Interviewer: What surface of the target does this binder cover?

Designer: The target is a ferredoxin, and the binder, a nanobody, covers a patch of strands and neighbouring loops where aromatic and aliphatic side chains mix with a few charged ones. All the structures and binding outcomes here are computed predictions, not measurements.

Interviewer: The target sequence is: MKSYRLHTFVCQGKQCSAKGSEAIHESLKEKIRDRGLKGEVKSSRSGCLGVCRETGVAGEYSPVIVVYPEGTWYRNVTIEDVDEIIEKHLKGGQPVERLLHFRLDTKTV

The starting nanobody is: QLQLVESGGGLVQAGGSMRLSCAASRNIDNNYMGWHRQAPGKQRELVAKIFYDVPHYADSVKGRFTISRDNTKNTVYLQMNSLKVEDTAVYYCAAADIPERRVYWGQGTQVTVSS

A model of the two together, with the target as the first chain:
């Protein structure tokens, strides 16, 4: 698969799908295209990313998005957050801190 | 827990090729998987990583190395072509386990590239 500068993976696991993760992915896909990021940034669906199992409370952090290869995991993302993610993070390079679940150090993994 | 076992290292002439394997003790479908290396006297550095089927490479190996995975075997590969003396290092497989926020490491496999 072609590598992109940033690649969002939108969790389609049971808990994330129940909270609208498909619509979030479609919104990302459309806005990435419409705002001139196609070819540089991509959104894809993923299976369950495992984050919802961290607490033993199903769906507590759902929906989840991963920004690859950077290693930024977002939690509790709603469709209203998509614009901020695109403008602030995908275009501007600044994570949306209020959504941050954790950040994997890309130099060590 | 997750155990990682590397294999495939050894001695190779410059310009040659070698394939490393990393066998995981459990399913790794949703893990960040990667290869790192540490040359004598240097810090451990990322060589390549893969998430799902999307690779990412260090600039020094782009076009020469290919990371891939076979999830039916819980195994990650590193195909190394056009090897240089500078590629000499111990190569480590790594897995990030997101729920535990841990990185698991293999024991390493030596790759020596002779001129």
């Amino acid at each position: 698969m072609k590598s992109y500068r940033l690649h969002t993976f939108v969790c389609q696991g049971k808990q994330c799908s129940a909270k609208g993760s498909e619509a979030i992915h479609e919104s990302l896909k459309e806005k990435i295209r419409d705002r001139g990021l196609k070819g540089e940034v991509k959104s894809s669906r993923s299976g369950c990313l495992g984050v919802c199992r961290e607490t033993g409370v199903a769906g507590e952090y759902s929906p989840v998005i991963v920004v690859y290869p950077e290693g930024t995991w977002y939690r509790n993302v709603t469709i209203e957050d998509v614009d901020e993610i695109i403008e602030k993070h995908l275009k501007g390079g600044q994570p949306v801190e209020r959504l941050l679940h954790f950040r994997l150090d890309t130099k060590t993994v | 827990q997750l155990q990682l076992v590397e294999s495939g290292g050894g001695l190779v002439q410059a310009g040659g090729s070698m394939r490393l394997s990393c066998a995981a003790s459990r399913n790794i479908d949703n893990n960040y998987m990667g290869w790192h290396r540490q040359a004598p006297g240097k810090q451990r550095e990322l060589v390549a990583k893969i998430f799902y089927d999307v690779p990412h490479y260090a600039d020094s190996v782009k076009g020469r190395f290919t990371i891939s995975r076979d999830n039916t075997k819980n195994t990650v590969y590193l195909q190394m072509n056009s090897l240089k003396v500078e590629d000499t290092a111990v190569y480590y497989c790594a897995a990030a386990d997101i729920p535990e926020r841990r990185v698991y490491w293999g024991q390493g496999t030596q790759v020596t590239v002779s001129s």

Numbering runs sequentially along each chain, with no antibody scheme. Each variant is compared with its parent, the best design so far. Does p.Pro55Asn strengthen binding to the target?

Designer: No, predicted binding stays about the same. Pro55 in the binder's CDR2 only grazes target Met1, Ser3 and Tyr68, and asparagine grazes Tyr68 alone. Binder Lys49 also stops packing against target Pro69, at no evident cost. The parent is unchanged.

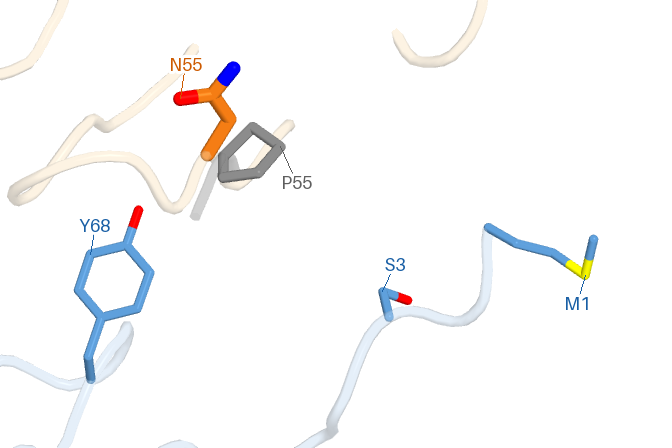
The p.Pro55Asn site, with the old side chain in gray, the new one in orange, and target Met1, Ser3 and Tyr68 in blue. Only one of the repeated predictions is pictured each time, with dashes for its possible hydrogen bonds; only those that persist from model to model count as bonds in the text.

Interviewer: Does p.Tyr52Phe sacrifice binding strength?

Designer: No, predicted strength improves, and this variant becomes the parent. Either ring at this CDR2 position rests against target Phe9, Ser46 and Leu49. Removing the hydroxyl costs a hydrogen bond to the backbone of target Gly47, but in such greasy surroundings that bond may not repay the cost of stripping water from a polar group.

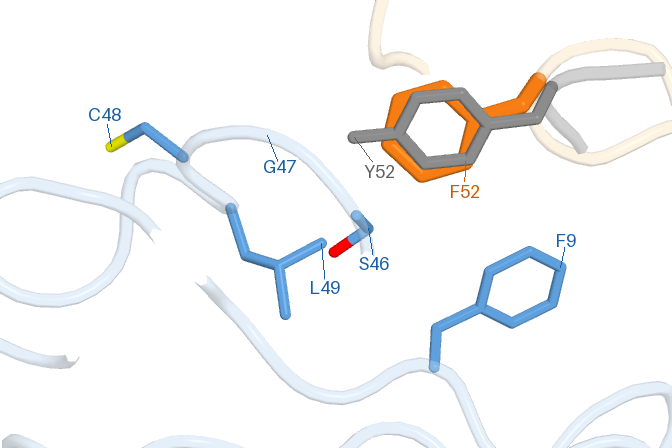
The p.Tyr52Phe site with target Phe9, Ser46, Gly47, Cys48 and Leu49.

Interviewer: What does p.Phe52Val do to binding?

Designer: Nothing notable; modelled binding holds steady. Valine keeps the contact with target Phe9 but no longer reaches Ser46 or Leu49, while binder Pro55 picks up target Met1. A nonpolar group against Phe9 may be most of what this position needs. Phenylalanine stays.

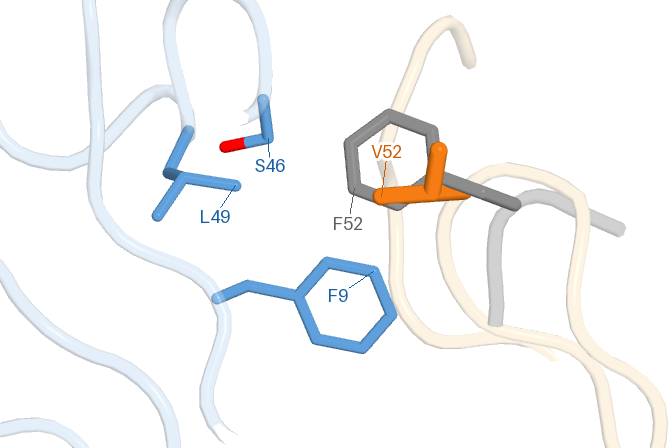
A close-up of p.Phe52Val beside target Phe9, Ser46 and Leu49.

Interviewer: Is the interaction likely to be reinforced by p.Ile98Pro?

Designer: Yes, it is predicted to be greatly reinforced. Ile98 in CDR3 lies against target Val51, Trp73 and Phe102. Proline keeps both aromatic contacts, and its backbone gains a hydrogen bond to target His101. Binder Ala96 now meets Trp73 and binder Pro99 takes over Val51, although binder Glu100 comes near the like charge of target Glu54. A compact residue probably lets the loop settle better. Proline is carried forward.

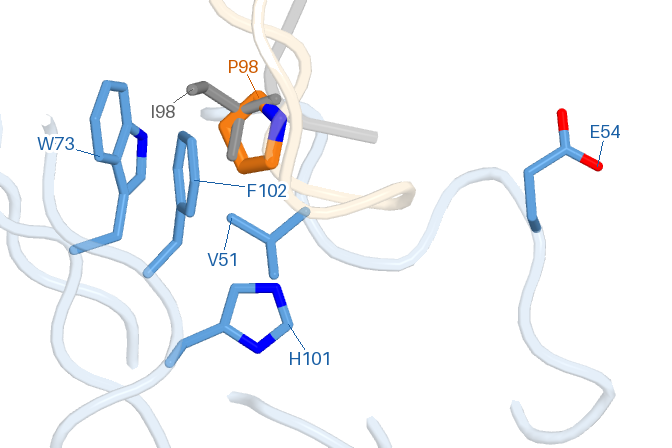
The p.Ile98Pro site with target Val51, Glu54, Trp73, His101 and Phe102.

Interviewer: Does p.Lys49Trp strengthen binding?

Designer: No, computed binding gets much weaker, so lysine stays. In CDR2, it lies along target Tyr68 and Pro69 and hydrogen bonds to the Pro69 backbone. Tryptophan keeps only the bond from its own backbone to Tyr68 and leans on target Leu104 instead. Despite a few new contacts elsewhere, binder Asn30 loses target Cys48 and Leu49, and binder Val54 loses target Phe9, suggesting that the bulky ring shifts the fit.

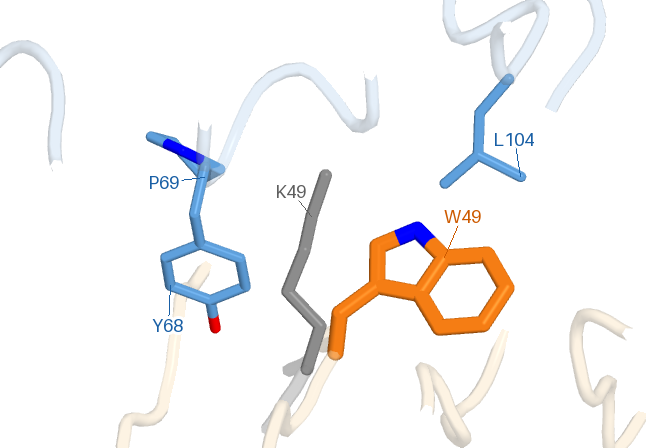
A view of p.Lys49Trp with target Tyr68, Pro69 and Leu104.

Interviewer: Does p.Asp97Gln sacrifice binding strength?

Designer: Yes, a great deal of predicted strength is lost. Asp97 in CDR3 forms a salt bridge with target Arg53, whereas neutral glutamine finds no lasting partner. Binder Pro99 also loses Arg53, binder Asn30 leaves target Leu49, and binder Arg101 loses its bond to the backbone of target His101. The damage may lie in this wider loosening. The parent keeps aspartate.

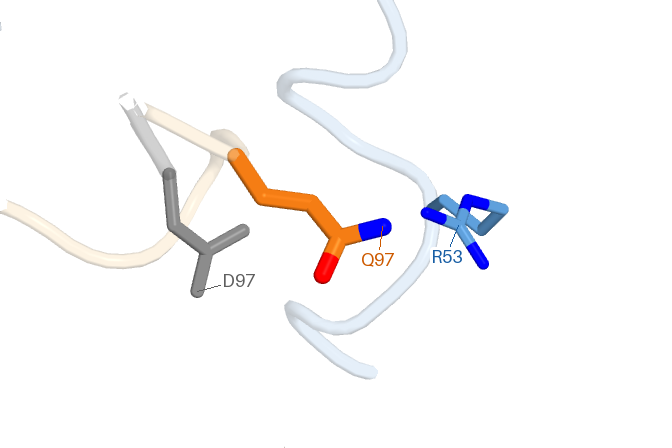
The p.Asp97Gln site with target Arg53.

Interviewer: What does p.His56Val do to binding?

Designer: Binding is expected to hold steady. Valine preserves this CDR2 position's packing against target Tyr68 and Pro69, though the hydrogen bond from its backbone to Tyr68 disappears. The packing apparently doesn't require an imidazole ring. With no gain, histidine remains.

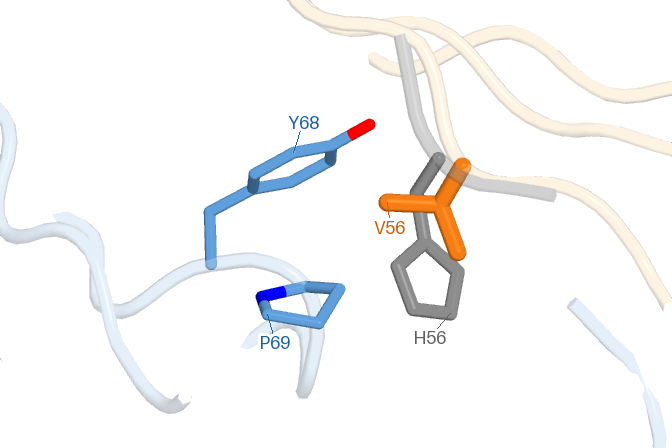
A close-up of p.His56Val beside target Tyr68 and Pro69.

Interviewer: Is p.Ile50Trp likely to reinforce the interaction?

Designer: No, the prediction is that it undermines it, and isoleucine stays. Both residues at this CDR2 position merely brush target Tyr68, so direct contacts explain little. Binder Asn30 does lose target Leu49, which may mean the large ring disturbs the neighbouring loop.

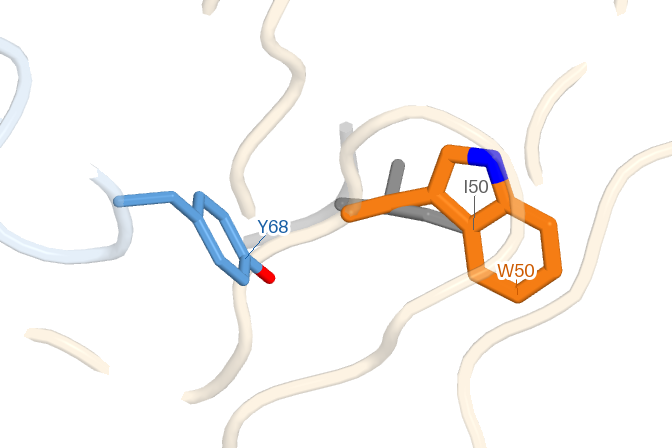
The p.Ile50Trp site with target Tyr68.

Interviewer: Does p.Ala96Phe make the binder hold more tightly?

Designer: No, modelled binding gets weaker. Ala96 in CDR3 touches target Trp73, and phenylalanine adds target Phe102 and Leu104. But binder Pro98 loses its backbone bond to target His101, and binder Asn30 and Tyr32 stop packing against target Leu49 and Pro69, respectively. The ring seems to win its contacts by displacing others, so alanine is retained.

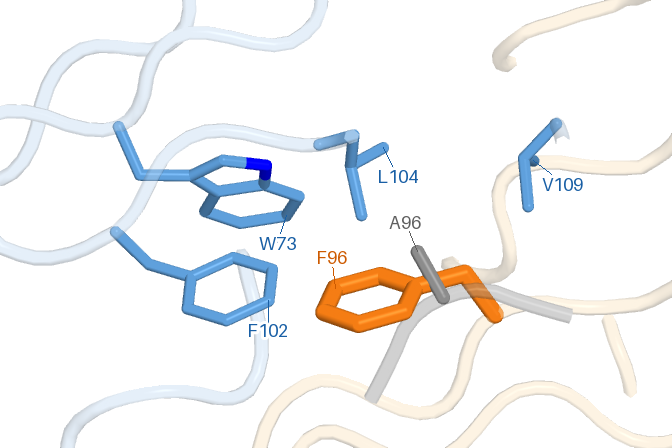
A view of p.Ala96Phe with target Trp73, Phe102, Leu104 and Val109.

Interviewer: Is binding strength sacrificed with p.Tyr32Ile?

Designer: No, computed strength improves. Tyr32 in CDR1 spreads over target Tyr68, Pro69, Gly71, Trp73 and Leu104 and hydrogen bonds to the Pro69 backbone. Isoleucine touches only Tyr68 and Trp73. Binder Asn30 also loses its bond to target Cys48, and binder Pro99 leaves target Glu54. Those losses don't explain a gain, though a smaller nonpolar group may sit more comfortably against the two rings. This is the new parent.

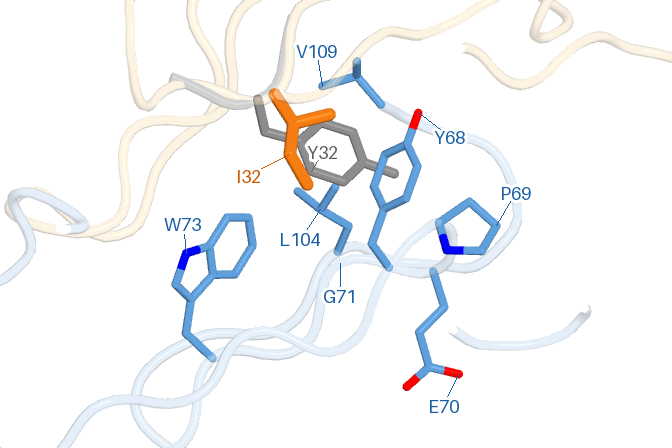
The p.Tyr32Ile site with target residues including Tyr68, Pro69, Gly71, Trp73 and Leu104.

Interviewer: What happens to binding with p.Asp97Ile?

Designer: Nothing notable in the prediction, and aspartate stays. Isoleucine gives up the salt bridge to target Arg53 and makes no stable contact, while binder Asn30 regains its bond to the backbone of target Cys48. So the bridge is dispensable in this parent. Glutamine's large loss comes in a parent that still has Tyr32, and either the background or the side chain could account for the difference.

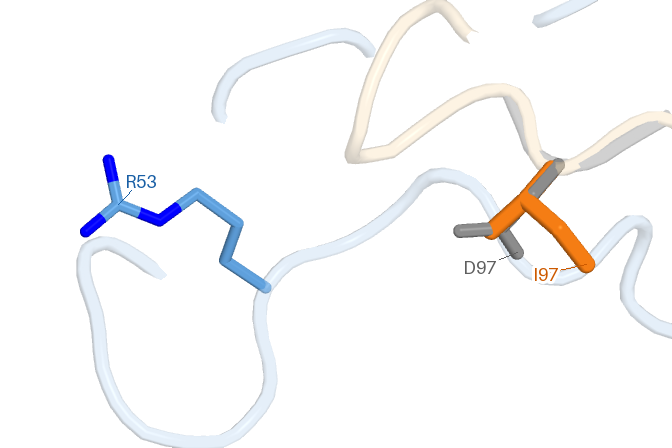
A close-up of p.Asp97Ile with target Arg53.

Interviewer: Is the interaction likely to be reinforced by p.Ile50Val?

Designer: No, it is predicted to be left as is. Valine skims target Tyr68 just as isoleucine does, and binder Pro99 regains target Glu54. Set beside tryptophan, this suggests that the position tolerates trimming better than added bulk. The parent stands.

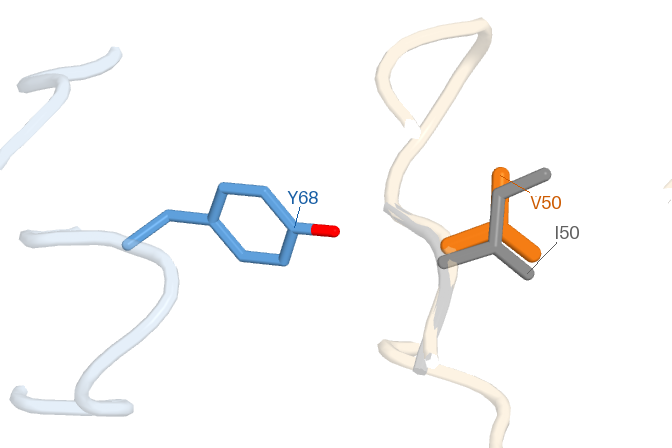
A view of p.Ile50Val with target Tyr68.

Interviewer: Does p.Met33Leu strengthen binding?

Designer: No, computed binding is about the same. Neither side chain at this CDR1 position keeps a contact with the target, and one nonpolar residue replaces another of similar size. Binder Pro99 again meets target Glu54 without evident benefit. Methionine is kept.

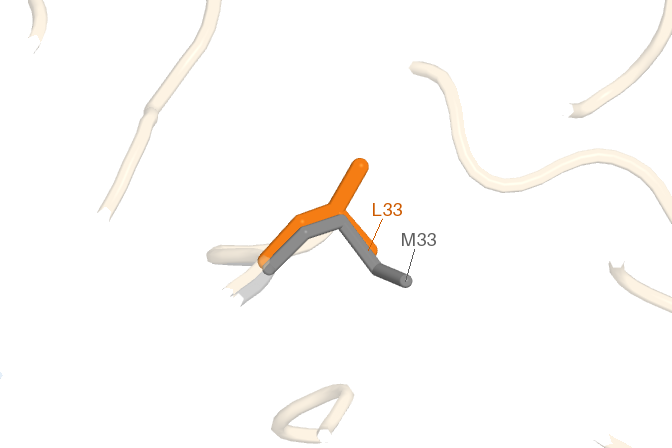
The p.Met33Leu site, with no target residue close enough to be drawn.

Interviewer: Does p.Pro98Ser give up any binding strength?

Designer: No, predicted strength is preserved. Serine loses target Phe102 but keeps Trp73 and the bond from its backbone to target His101. Binder Arg101 trades its bond to the His101 backbone for one to target Tyr61. Small size may therefore matter more here than proline's rigidity, though proline remains in the parent.

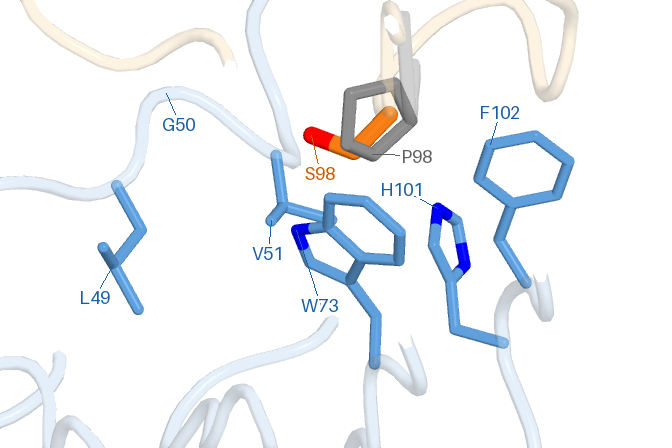
A close-up of p.Pro98Ser with target residues including Trp73, His101 and Phe102.

Interviewer: What does p.Pro55Glu do to binding?

Designer: Modelled binding holds steady, and the mutation is not carried forward. Glutamate, like proline, makes only glancing contact with target Tyr68. Since asparagine is also tolerated, this looks like a peripheral position with room for polarity or a negative charge.

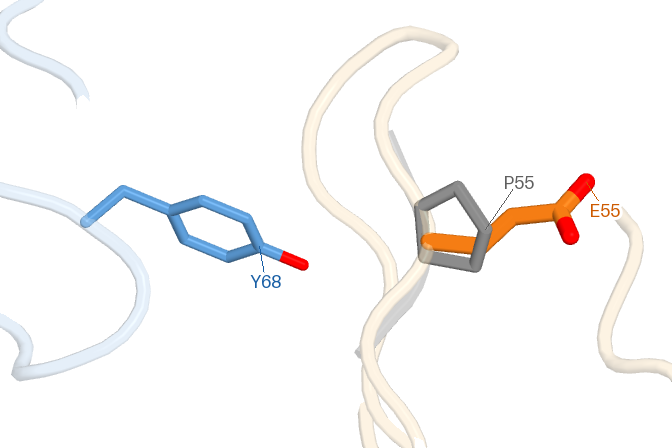
The p.Pro55Glu site with target Tyr68.

Interviewer: Is p.Ala95Leu likely to reinforce the interaction?

Designer: No, the interaction is expected to stay much as it is. Neither alanine nor leucine at this CDR3 position engages the target consistently, so the extra hydrophobic surface presumably has nothing to meet across the interface. Alanine stays.

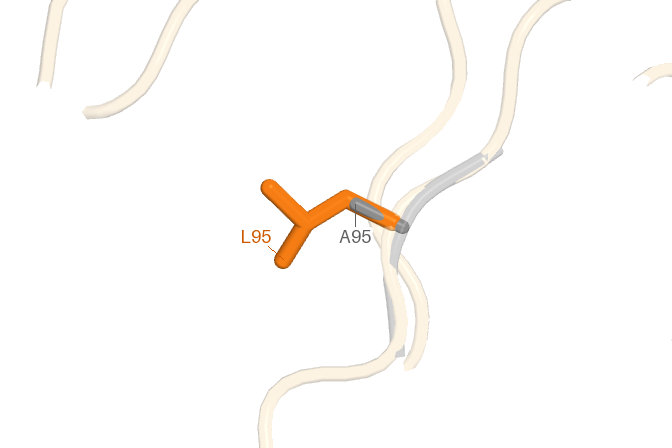
A view of p.Ala95Leu, with no target residue near enough to show.

Interviewer: Does p.Pro98Tyr strengthen binding?

Designer: No, predicted binding gets far weaker, and proline is retained. Tyrosine keeps the contacts with target Trp73, His101 and Phe102, reaches Leu49 and Val51, and hydrogen bonds to the Leu49 backbone. However, binder Ala96 comes off Trp73 and binder Asp97 loses its bridge to target Arg53. The large ring probably pushes CDR3 out of place, and keeping the His101 bond is not enough to compensate.

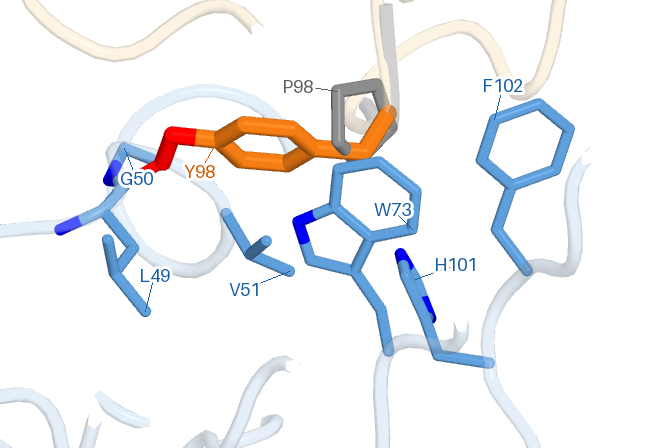
The p.Pro98Tyr site with target Leu49, Gly50, Val51, Trp73, His101 and Phe102.

Interviewer: Does p.Asp97Phe sacrifice binding strength?

Designer: No, computed strength is preserved. Phenylalanine exchanges the salt bridge to target Arg53 for packing against target Glu54. Binder Pro99 likewise moves from Arg53 to Glu54, and binder Asn30 regains its bond to target Cys48. As with isoleucine, other contacts may offset the missing bridge. The parent keeps aspartate.

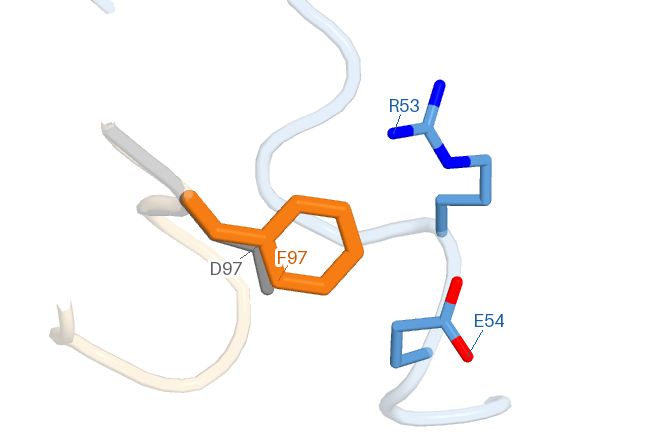
A close-up of p.Asp97Phe with target Arg53 and Glu54.

Interviewer: Which design ranks highest overall?

Designer: The one carrying p.Tyr32Ile + p.Tyr52Phe + p.Ile98Pro. It is predicted to bind far better than the starting nanobody, and its interface is modelled with confidence.

Its sequence is: QLQLVESGGGLVQAGGSMRLSCAASRNIDNNIMGWHRQAPGKQRELVAKIFFDVPHYADSVKGRFTISRDNTKNTVYLQMNSLKVEDTAVYYCAAADPPERRVYWGQGTQVTVSS

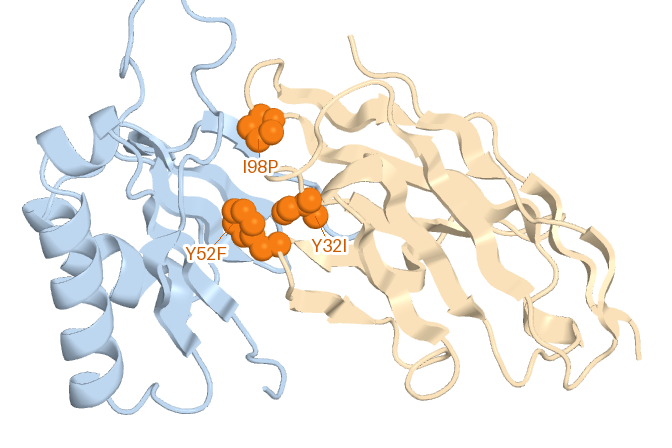
The whole final complex, with the target in pale blue, the binder in pale orange, and the side chains changed by p.Tyr32Ile + p.Tyr52Phe + p.Ile98Pro as orange spheres.

Interviewer: So what does this target want from a binder?

Designer: The predictions favor closely fitted, mostly nonpolar cover for its aromatic residues. In CDR2, binder Phe51, Phe52 and Val54 gather around target Phe9, while binder Lys49 holds target Tyr68 and Pro69. Position 52 does well with phenylalanine or valine, and CDR1 position 32 prefers isoleucine to tyrosine against target Tyr68 and Trp73. In CDR3, position 98 favors a compact residue, proline or serine, that touches Trp73 and offers its backbone to target His101. Binder Arg101 also engages target His101 and Phe102, although its role, like those of Phe51 and Val54, is inferred from contacts alone.

Binder positions 33, 55, 56 and 95 accept the substitutions examined without gain. Position 97 calls for caution: aspartate, isoleucine and phenylalanine rank alike alongside Ile32, but glutamine fares badly alongside Tyr32. Above all, the predictions favor avoiding large aromatic side chains at binder positions 49, 50, 96 and 98, where added bulk comes with lost contacts elsewhere, even when the new ring itself touches more of the target.